# A nanobody interface on a Microviridae nonstructural protein

The target is a nonstructural protein from Microviridae sp., possibly a single domain of it. Its site combines the N-terminus (Met1 to Tyr3), a loop and helix from His22 onward, and an acidic loop around Asp60 with its neighboring strands.

Target sequence: MKYVYSVFDKKAGVYCTPFVSHSDATATRDFRQAVNDPSTQVCKYASDFELFCLGAWDEDVGSLQPTASPVFVVNGMSLQEAS

Starting nanobody (VHH): QVQLQESGGGLVQAGGSLRLSCAAAGRTSGINAIGWFRQAPGKEREFVGTMELLRGFRYYADSVKGRFIISRDNAKNTVYLQMNSLKPEDTAVYYCAARVLDEDGDKEERYWGQGTQVTVSS

A model of the two together, with the target as the first chain:
């Protein structure tokens, strides 16, 4: 069982290309890495980016169960570490 | 690391109902999903339904939609399969299966119960 996530860009008003992860915790860990990577726009403008869960993915049966609407997980600024 | 025990199977007449239980023990904090599968004699094991435990989504095989309902008792680490409007073709051994994340959350393992017999007489 995995879950589908996307990062919402509040300035562009769009959801980035979605990705799968095992849980909110592992999706947040990946997002935290991007937020703290100086080569990314997510790092430069962390407060503009928010992590959302879009649904559940069951790879055993090929089932995608979308949420009624995207579910907020975390804002990028809250994950950014002081350098 | 996770042990699963099904219960609640038995003999029931067509049109009747049964509720199966799947009790989880051991490292239950890592369980992401609990699903139900069944196997009739001479057939392959087939998917019945699953509840994912992060948000409580449930989804079912077409053959049981509208008749079977998965629920959870949050206090008891127990998932139920409520089977209504039972038909002779629902006769099978029913298994629960858990998908469990490791401590790092990077790998998923699957655990199976021993099964419980459900027999639906016409």
């Amino acid at each position: 069982m995995k879950y589908v996530y996307s990062v919402f860009d509040k300035k562009a008003g769009v959801y980035c290309t979605p990705f799968v992860s095992h849980s909110d915790a592992t999706a947040t860990r990946d997002f935290r890495q991007a937020v703290n990577d100086p080569s990314t726009q997510v790092c430069k403008y962390a407060s503009d980016f928010e992590l959302f869960c879009l649904g559940a993915w069951d790879e055993d049966v090929g089932s995608l169960q979308p949420t009624a609407s995207p579910v907020f997980v975390v804002n990028g600024m809250s994950l950014q570490e002081a350098s | 690391q996770v042990q699963l025990q099904e219960s609640g199977g038995g003999l029931v007449q067509a049109g009747g109902s049964l509720r199966l239980s799947c009790a989880a023990a051991g490292r239950t904090s890592g369980i992401n999903a609990i699903g139900w599968f069944r196997q009739a004699p001479g057939k392959e094991r087939e998917f019945v339904g699953t509840m994912e435990l992060l948000r409580g989504f449930r989804y079912y095989a077409d053959s049981v939609k509208g008749r079977f309902i998965i629920s959870r008792d949050n206090a008891k680490n127990t998932v139920y399969l409520q089977m209504n409007s039972l038909k002779p073709e629902d006769t099978a051994v029913y298994y629960c299966a858990a998908r469990v994340l490791d401590e790092d959350g990077d790998k998923e393992e699957r655990y199976w119960g021993q099964g419980t017999q459900v027999t639906v007489s016409s």

Numbering runs sequentially along each chain, without an antibody scheme, and mutations always refer to the binder. All structures and outcomes were computed, and none was confirmed by experiment. Each trial was built on and compared with the running best, initially the starting design.

## CDR3 and the target's N-terminal side

Trial 1 made L53S+E108L. Binder Leu53 in CDR2 grazed target Tyr3, while Glu108 in CDR3 hydrogen-bonded to the target's Met1 backbone and lay near its like-charged Glu59. Predicted affinity was lower, and the binder had no reliable placement. Leucine cannot make that hydrogen bond, though either mutation could have been responsible.

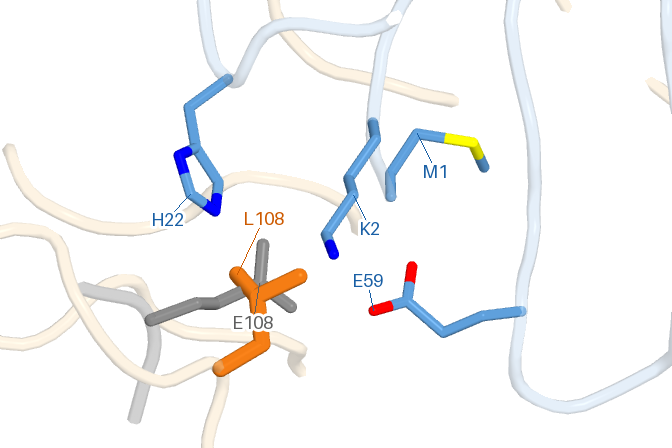
E108L beside target Met1, Lys2, His22 and Glu59, with the old side chain gray, the new one orange and target residues blue. Dashes in these pictures mark polar contacts in a single prediction; the text follows the consensus of the predictions, so the two can differ.

Trial 2 tested L101P+G105I in CDR3, where Leu101 rested against target His22 and Gly105 brushed His22 and Thr26. Predicted affinity hardly moved. Neither new residue held a steady contact, and binder Asp106 lost its salt bridge to target Arg29. New contacts may have compensated: binder Phe57 reached target Gly55 and Ala56, and binder Arg99 paired with target Glu59.

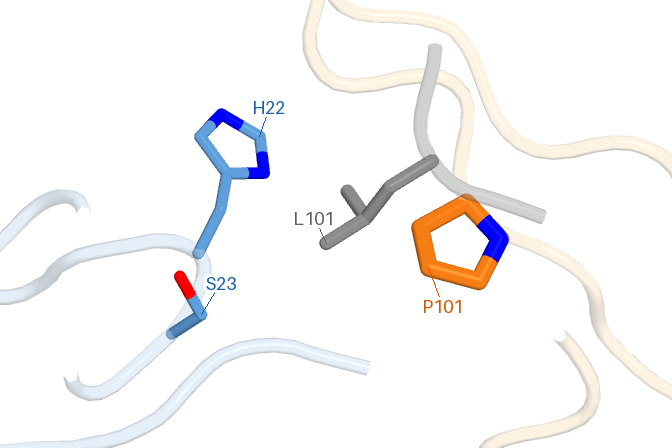
L101P near target His22 and Ser23.

Trial 3 combined Y59L+L101N. Tyr59 in CDR2 lay against target Met1, Asp58, Ser63 and Gln65 and hydrogen-bonded to Asp58; binder Leu101 touched target His22. This variant was predicted to bind more weakly. Its pose was uncertain, and the loss could not be assigned to either position.

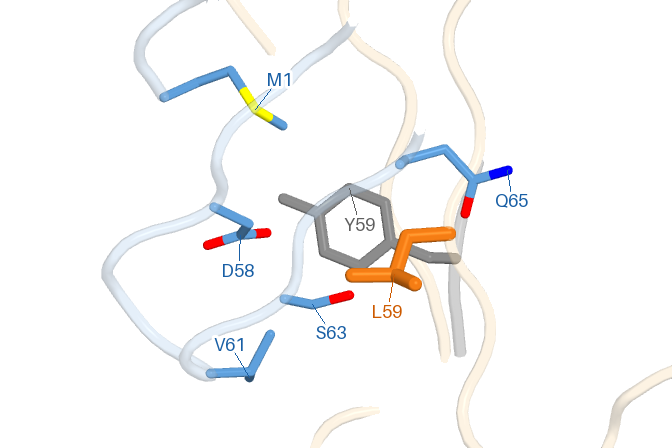
Y59L among target Met1, Asp58, Ser63 and Gln65.

Trial 4 made E108A alone, removing the carboxylate that bonded to the target's Met1 backbone near Glu59. Predicted affinity fell, and no dependable pose emerged. A long polar side chain here apparently mattered more than relief from the nearby negative charge.

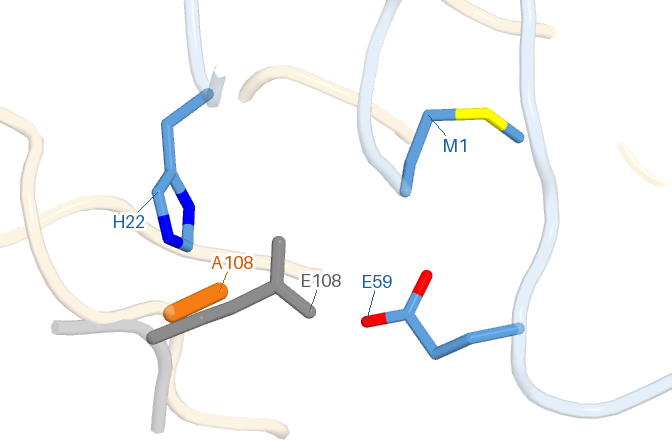
E108A near target Met1, His22 and Glu59.

Trial 5, D104E, lengthened a CDR3 acid that only skimmed target Thr26 and Arg29. Predicted affinity was essentially unchanged. Glutamate made the same faint contacts, suggesting a position at the edge of the interface.

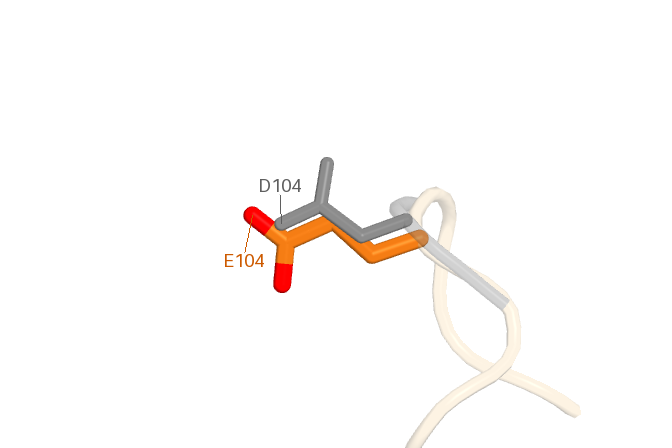
D104E, with no target residue close enough to be drawn.

## CDR2 and the region around target Met1 and Asp58

Trial 6 used Y59N to replace the ring that covered target Met1, Asp58, Ser63 and Gln65 and bonded to Asp58. The design was predicted to bind about as tightly as before. Asparagine only grazed target Val61, Ser63 and Gln65, but binder Arg58 gained a backbone hydrogen bond to Gln65, which may have offset the loss.

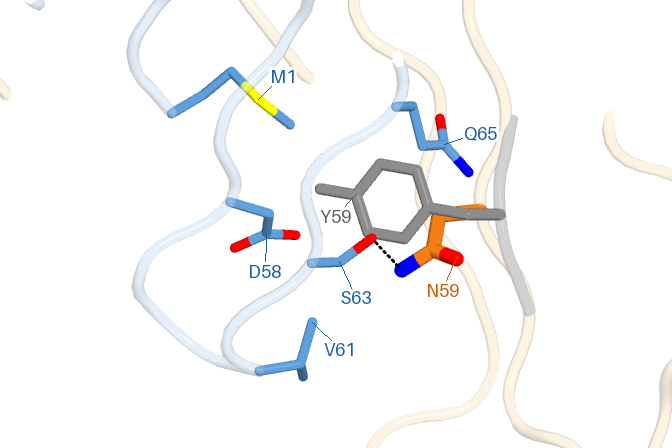
Y59N near target Asp58, Val61, Ser63 and Gln65.

Trial 7 brought together N32H+L54Y+E108Q. Asn32 in CDR1 lightly touched target Met1, Tyr3 and His22, Leu54 in CDR2 leaned on Tyr3, and binder Glu108 bonded to the Met1 backbone. Predicted affinity stayed level, although the pose was unreliable. Glutamine may have preserved hydrogen bonding at 108, but there were no trustworthy contacts to confirm it.

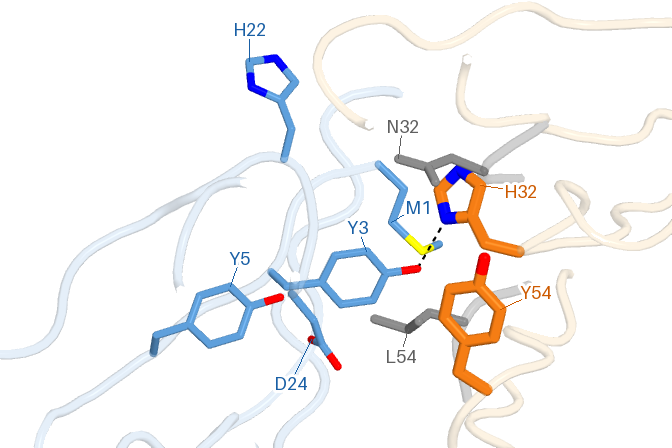
N32H and L54Y near target Met1, Tyr3, His22 and Asp24.

Trial 8 altered CDR2 with E52Y+R55K+Y59N. Glu52 contacted target Met1 and hydrogen-bonded to Tyr3, Arg55 paired with target Asp24 and lay against Cys53 and Val71, and binder Tyr59 bonded to target Asp58. There was no clear change in predicted affinity. The binder's position was doubtful, so this was weak evidence that the mutations were tolerated.

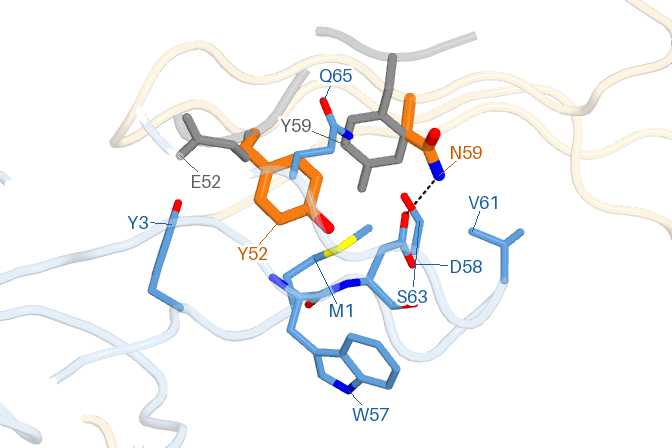
E52Y and Y59N near target Met1, Tyr3, Asp58 and Gln65.

In trial 9, Y59M+L101F replaced the tyrosine bonded to target Asp58 and the leucine against target His22. Weaker binding was predicted, with no settled pose. Both hydrophobic replacements of Tyr59 had now accompanied losses, whereas asparagine alone had not. That hinted at a polar preference, although both losses also involved position 101.

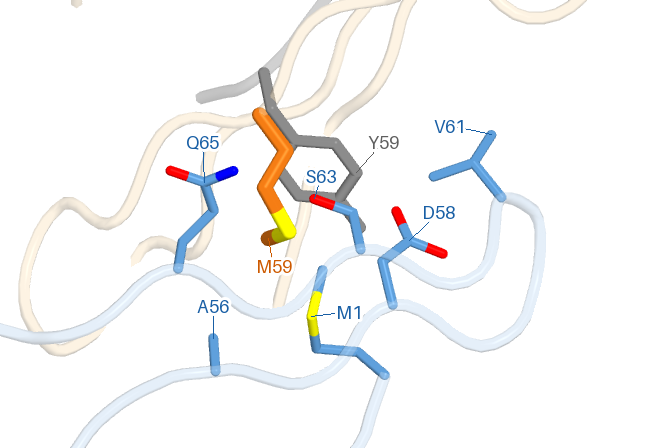
Y59M among target Met1, Asp58, Ser63 and Gln65.

Trial 10, E52R, reversed the charge of the residue that touched target Met1 and bonded to Tyr3. Predicted affinity remained similar. Arginine lay against target Met1, Tyr3 and Ala56 and bonded to the backbones of Lys2 and Trp57. Binder Thr50 and Phe57 gained packing, but binder Tyr59 let go of target Met1 and Asp58, so gains and losses plausibly cancelled.

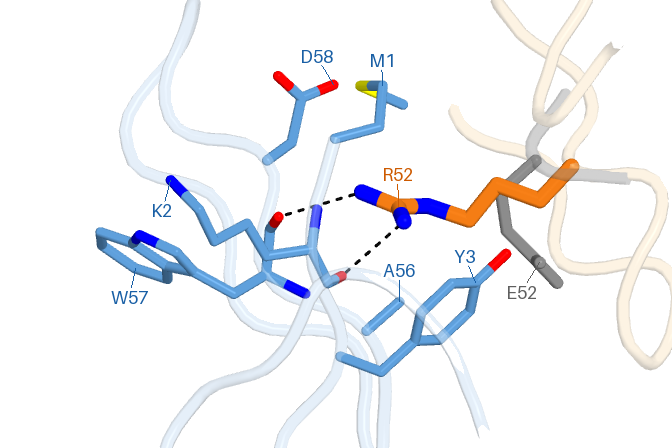
E52R among target Met1, Lys2, Tyr3, Ala56 and Trp57.

Trial 11 tried E52R+G105D, changing the glutamate at target Tyr3 and the glycine skirting target His22 and Thr26. Predicted affinity dropped, and the pose became uncertain. Since E52R alone had been neutral, Asp105 was the likely cause in this pairing. Isoleucine had been tolerated there in trial 2, pointing to charge more than size.

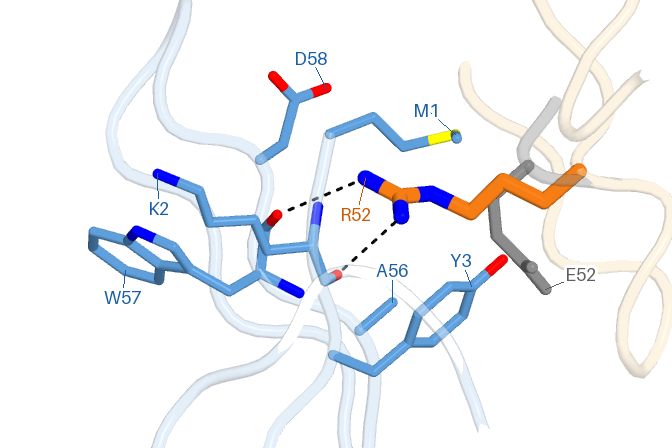
E52R near target Met1, Tyr3 and Asp58.

Trial 12 made Y59N+R99S+R110E. Binder Tyr59 bonded to target Asp58. In CDR3, Arg99 touched target Met1 and formed salt bridges with Asp58 and Asp60, while Arg110 also paired with Asp60. The variant was predicted to bind more weakly and could not be placed with confidence. Y59N alone had been neutral, so the probable cause was removing positive charge, and adding negative charge, opposite the acidic loop.

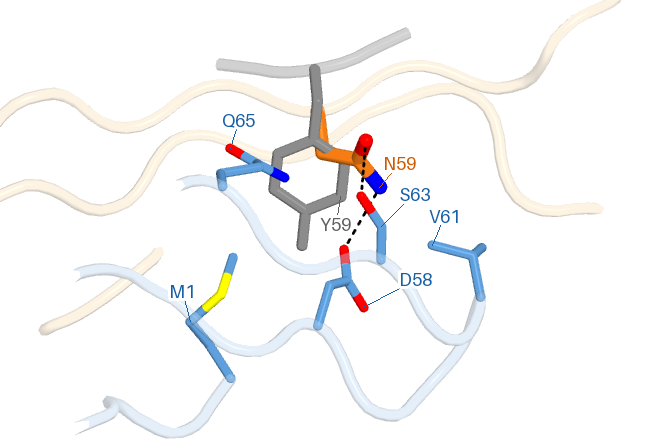
Y59N beside target Asp58, Ser63 and Gln65.

## Around target His22, Asp24 and the adjoining strands

Trial 13 paired N32Q+L101Y. Binder Asn32 barely reached target Met1, Tyr3 and His22, and Leu101 rested on His22. Predicted affinity was much higher, and this became the running best. Gln32 packed against target Met1 and bonded to the His22 backbone, while Tyr101 covered His22 and Thr26. Binder Phe57 gained target Ala56, Gln65 and Pro66, though binder Ala33 and Tyr59 left Met1 and Leu54 left Tyr3. Longer side chains probably bridged gaps to the target, but neither mutation was tested alone.

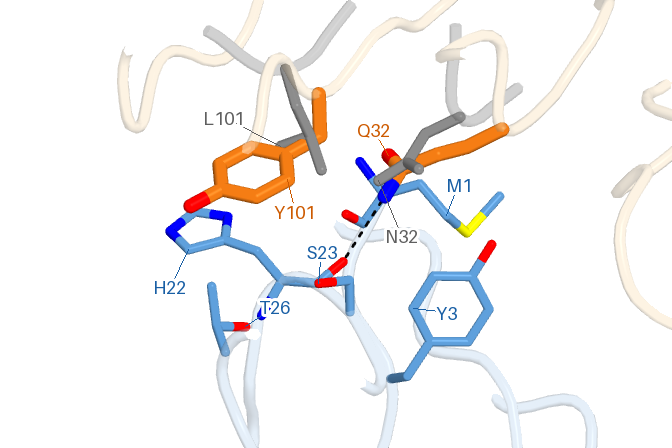
N32Q and L101Y near target Met1, His22, Ser23 and Thr26.

Trial 14 applied L54K to a CDR2 leucine that now had no steady target contact. Predicted affinity held level. Lysine formed a salt bridge with target Asp24, perhaps adding little because binder Arg55 already paired with that acid.

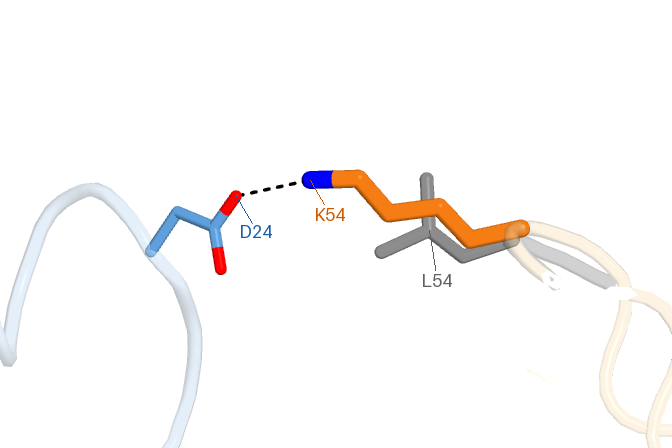
L54K beside target Asp24.

Trial 15, F57L, trimmed the CDR2 ring lying across target Ala56, Gln65, Pro66 and Thr67. The change made little difference to predicted affinity. Leucine kept Gln65 and Thr67, while binder Glu52 lost target Met1 and binder Glu103 lost a hydrogen bond to target Ser23. The full ring seemed dispensable.

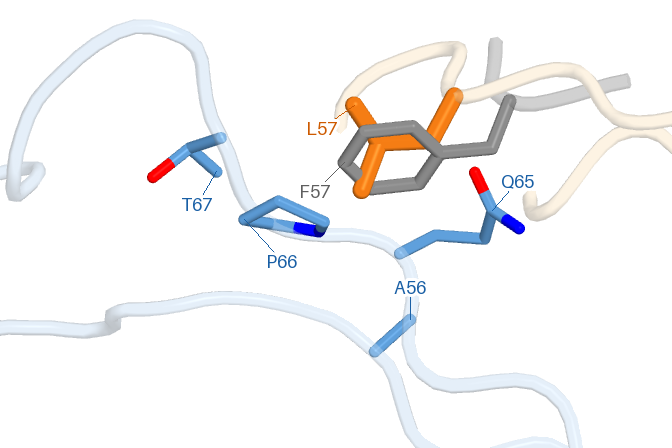
F57L near target Ala56, Gln65, Pro66 and Thr67.

Trial 16 combined Q32Y+R99K+E103K. Binder Gln32 engaged target Met1 and the His22 backbone, Arg99 paired with target Asp58 and Asp60, and Glu103 in CDR3 bonded to target Ser23. Predicted affinity was far lower, with no credible pose. Lysine preserved the charge at 99, making the bulky ring at 32 or the charge reversal at 103 likelier causes, though neither was isolated.

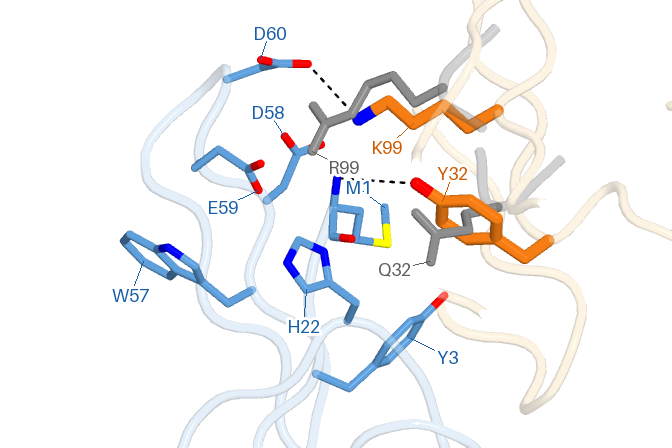
R99K and Q32Y near target Met1, His22, Asp58 and Asp60.

Trial 17 introduced R55Y+F57Y. Binder Arg55 paired with target Asp24 and touched Cys53, while Phe57 spanned target Ala56 and Gln65 to Thr67. The design was predicted to bind much more weakly and lacked a reliable pose. Asp24 may have been left without a partner, or the neighboring tyrosines may have crowded each other.

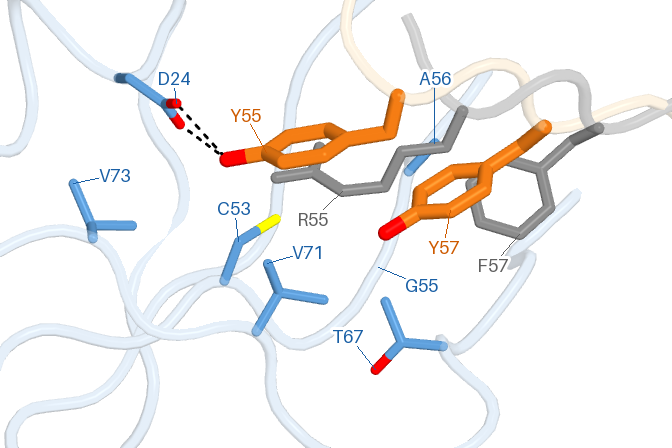
R55Y and F57Y near target Asp24, Cys53, Thr67 and Val71.

Trial 18 made L54K+F57L+R99K. Binder Leu54 had no steady contact, Phe57 covered target Ala56 and Gln65 to Thr67, and Arg99 engaged target Met1, Asp58 and Asp60. Predicted affinity rose, making this the running best. Lys54 packed and paired with target Asp24, Leu57 held Gln65 and Thr67, and Lys99 kept arginine's contacts while packing closely against Asp60. Binder Tyr101 gained target Ser23, and Glu52 lost Met1. L54K and F57L had each been neutral, so the gain presumably came from R99K or from the combination.

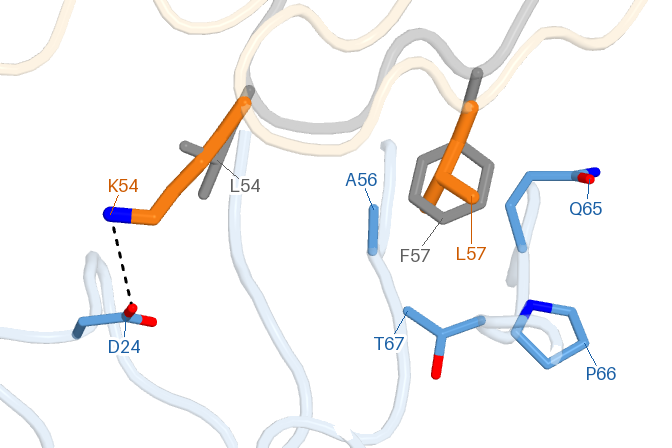
F57L and L54K near target Asp24, Gln65 and Thr67.

Trial 19 tested R55Y alone, replacing the arginine that paired with target Asp24 and touched Cys53 and Val71. This design was predicted to bind more tightly and was kept. Tyrosine settled against target Tyr3, Cys53, Thr67 and Val71, while binder Gln32 bonded to the Met1 backbone and Glu52 regained Met1. The ring probably suited this largely nonpolar patch. Unlike in trial 17, Lys54 was available for Asp24 and position 57 held a smaller leucine, either of which could explain the reversal.

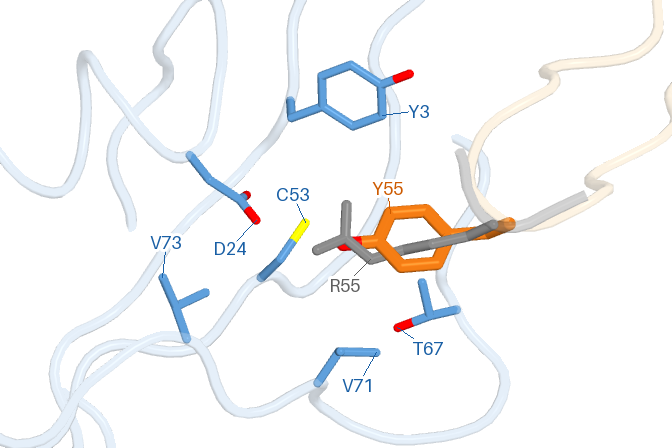
R55Y among target Tyr3, Cys53, Thr67 and Val71.

## The resulting interface

The best design overall came from trial 19 and carried N32Q+L54K+R55Y+F57L+R99K+L101Y. Its predicted affinity was far higher than that of the starting nanobody, and its interface was modelled with confidence.

Final sequence: QVQLQESGGGLVQAGGSLRLSCAAAGRTSGIQAIGWFRQAPGKEREFVGTMELKYGLRYYADSVKGRFIISRDNAKNTVYLQMNSLKPEDTAVYYCAAKVYDEDGDKEERYWGQGTQVTVSS

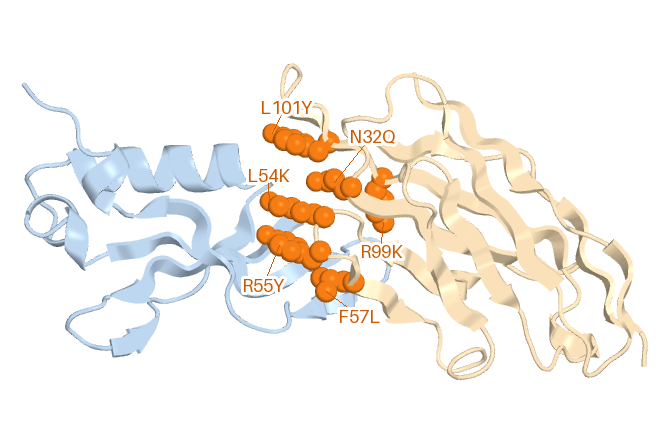
The final complex, with the target pale blue, the binder pale orange and side chains that differ from the start as orange spheres.

## What the target wants from a binder

The predictions favored positive charge opposite the target's Asp58, Glu59 and Asp60, supplied by binder Lys99 and Arg110. Around the target's N-terminus and His22, they favored long polar side chains: Gln32 bonded to backbone groups, Glu52 to Tyr3, and Glu108 ultimately paired with Lys2. Binder Tyr101 covered target His22 and Ser23, with Glu103 also bonding to Ser23.

On the strands, they favored tyrosine at binder position 55, accompanied by lysine at 54 for target Asp24 and leucine at 57. Binder Tyr59 bonded to target Asp58, although asparagine was tolerated, and framework Phe47 covered target Val61.

The predictions argued against alanine at binder position 108 and against stripping positive charge from 99 and 110. With less certainty, since these were tested only in combinations, they also disfavored leucine at 108, leucine or methionine at 59, aspartate at 105, Tyr32 together with Lys103, and tyrosines at both 55 and 57.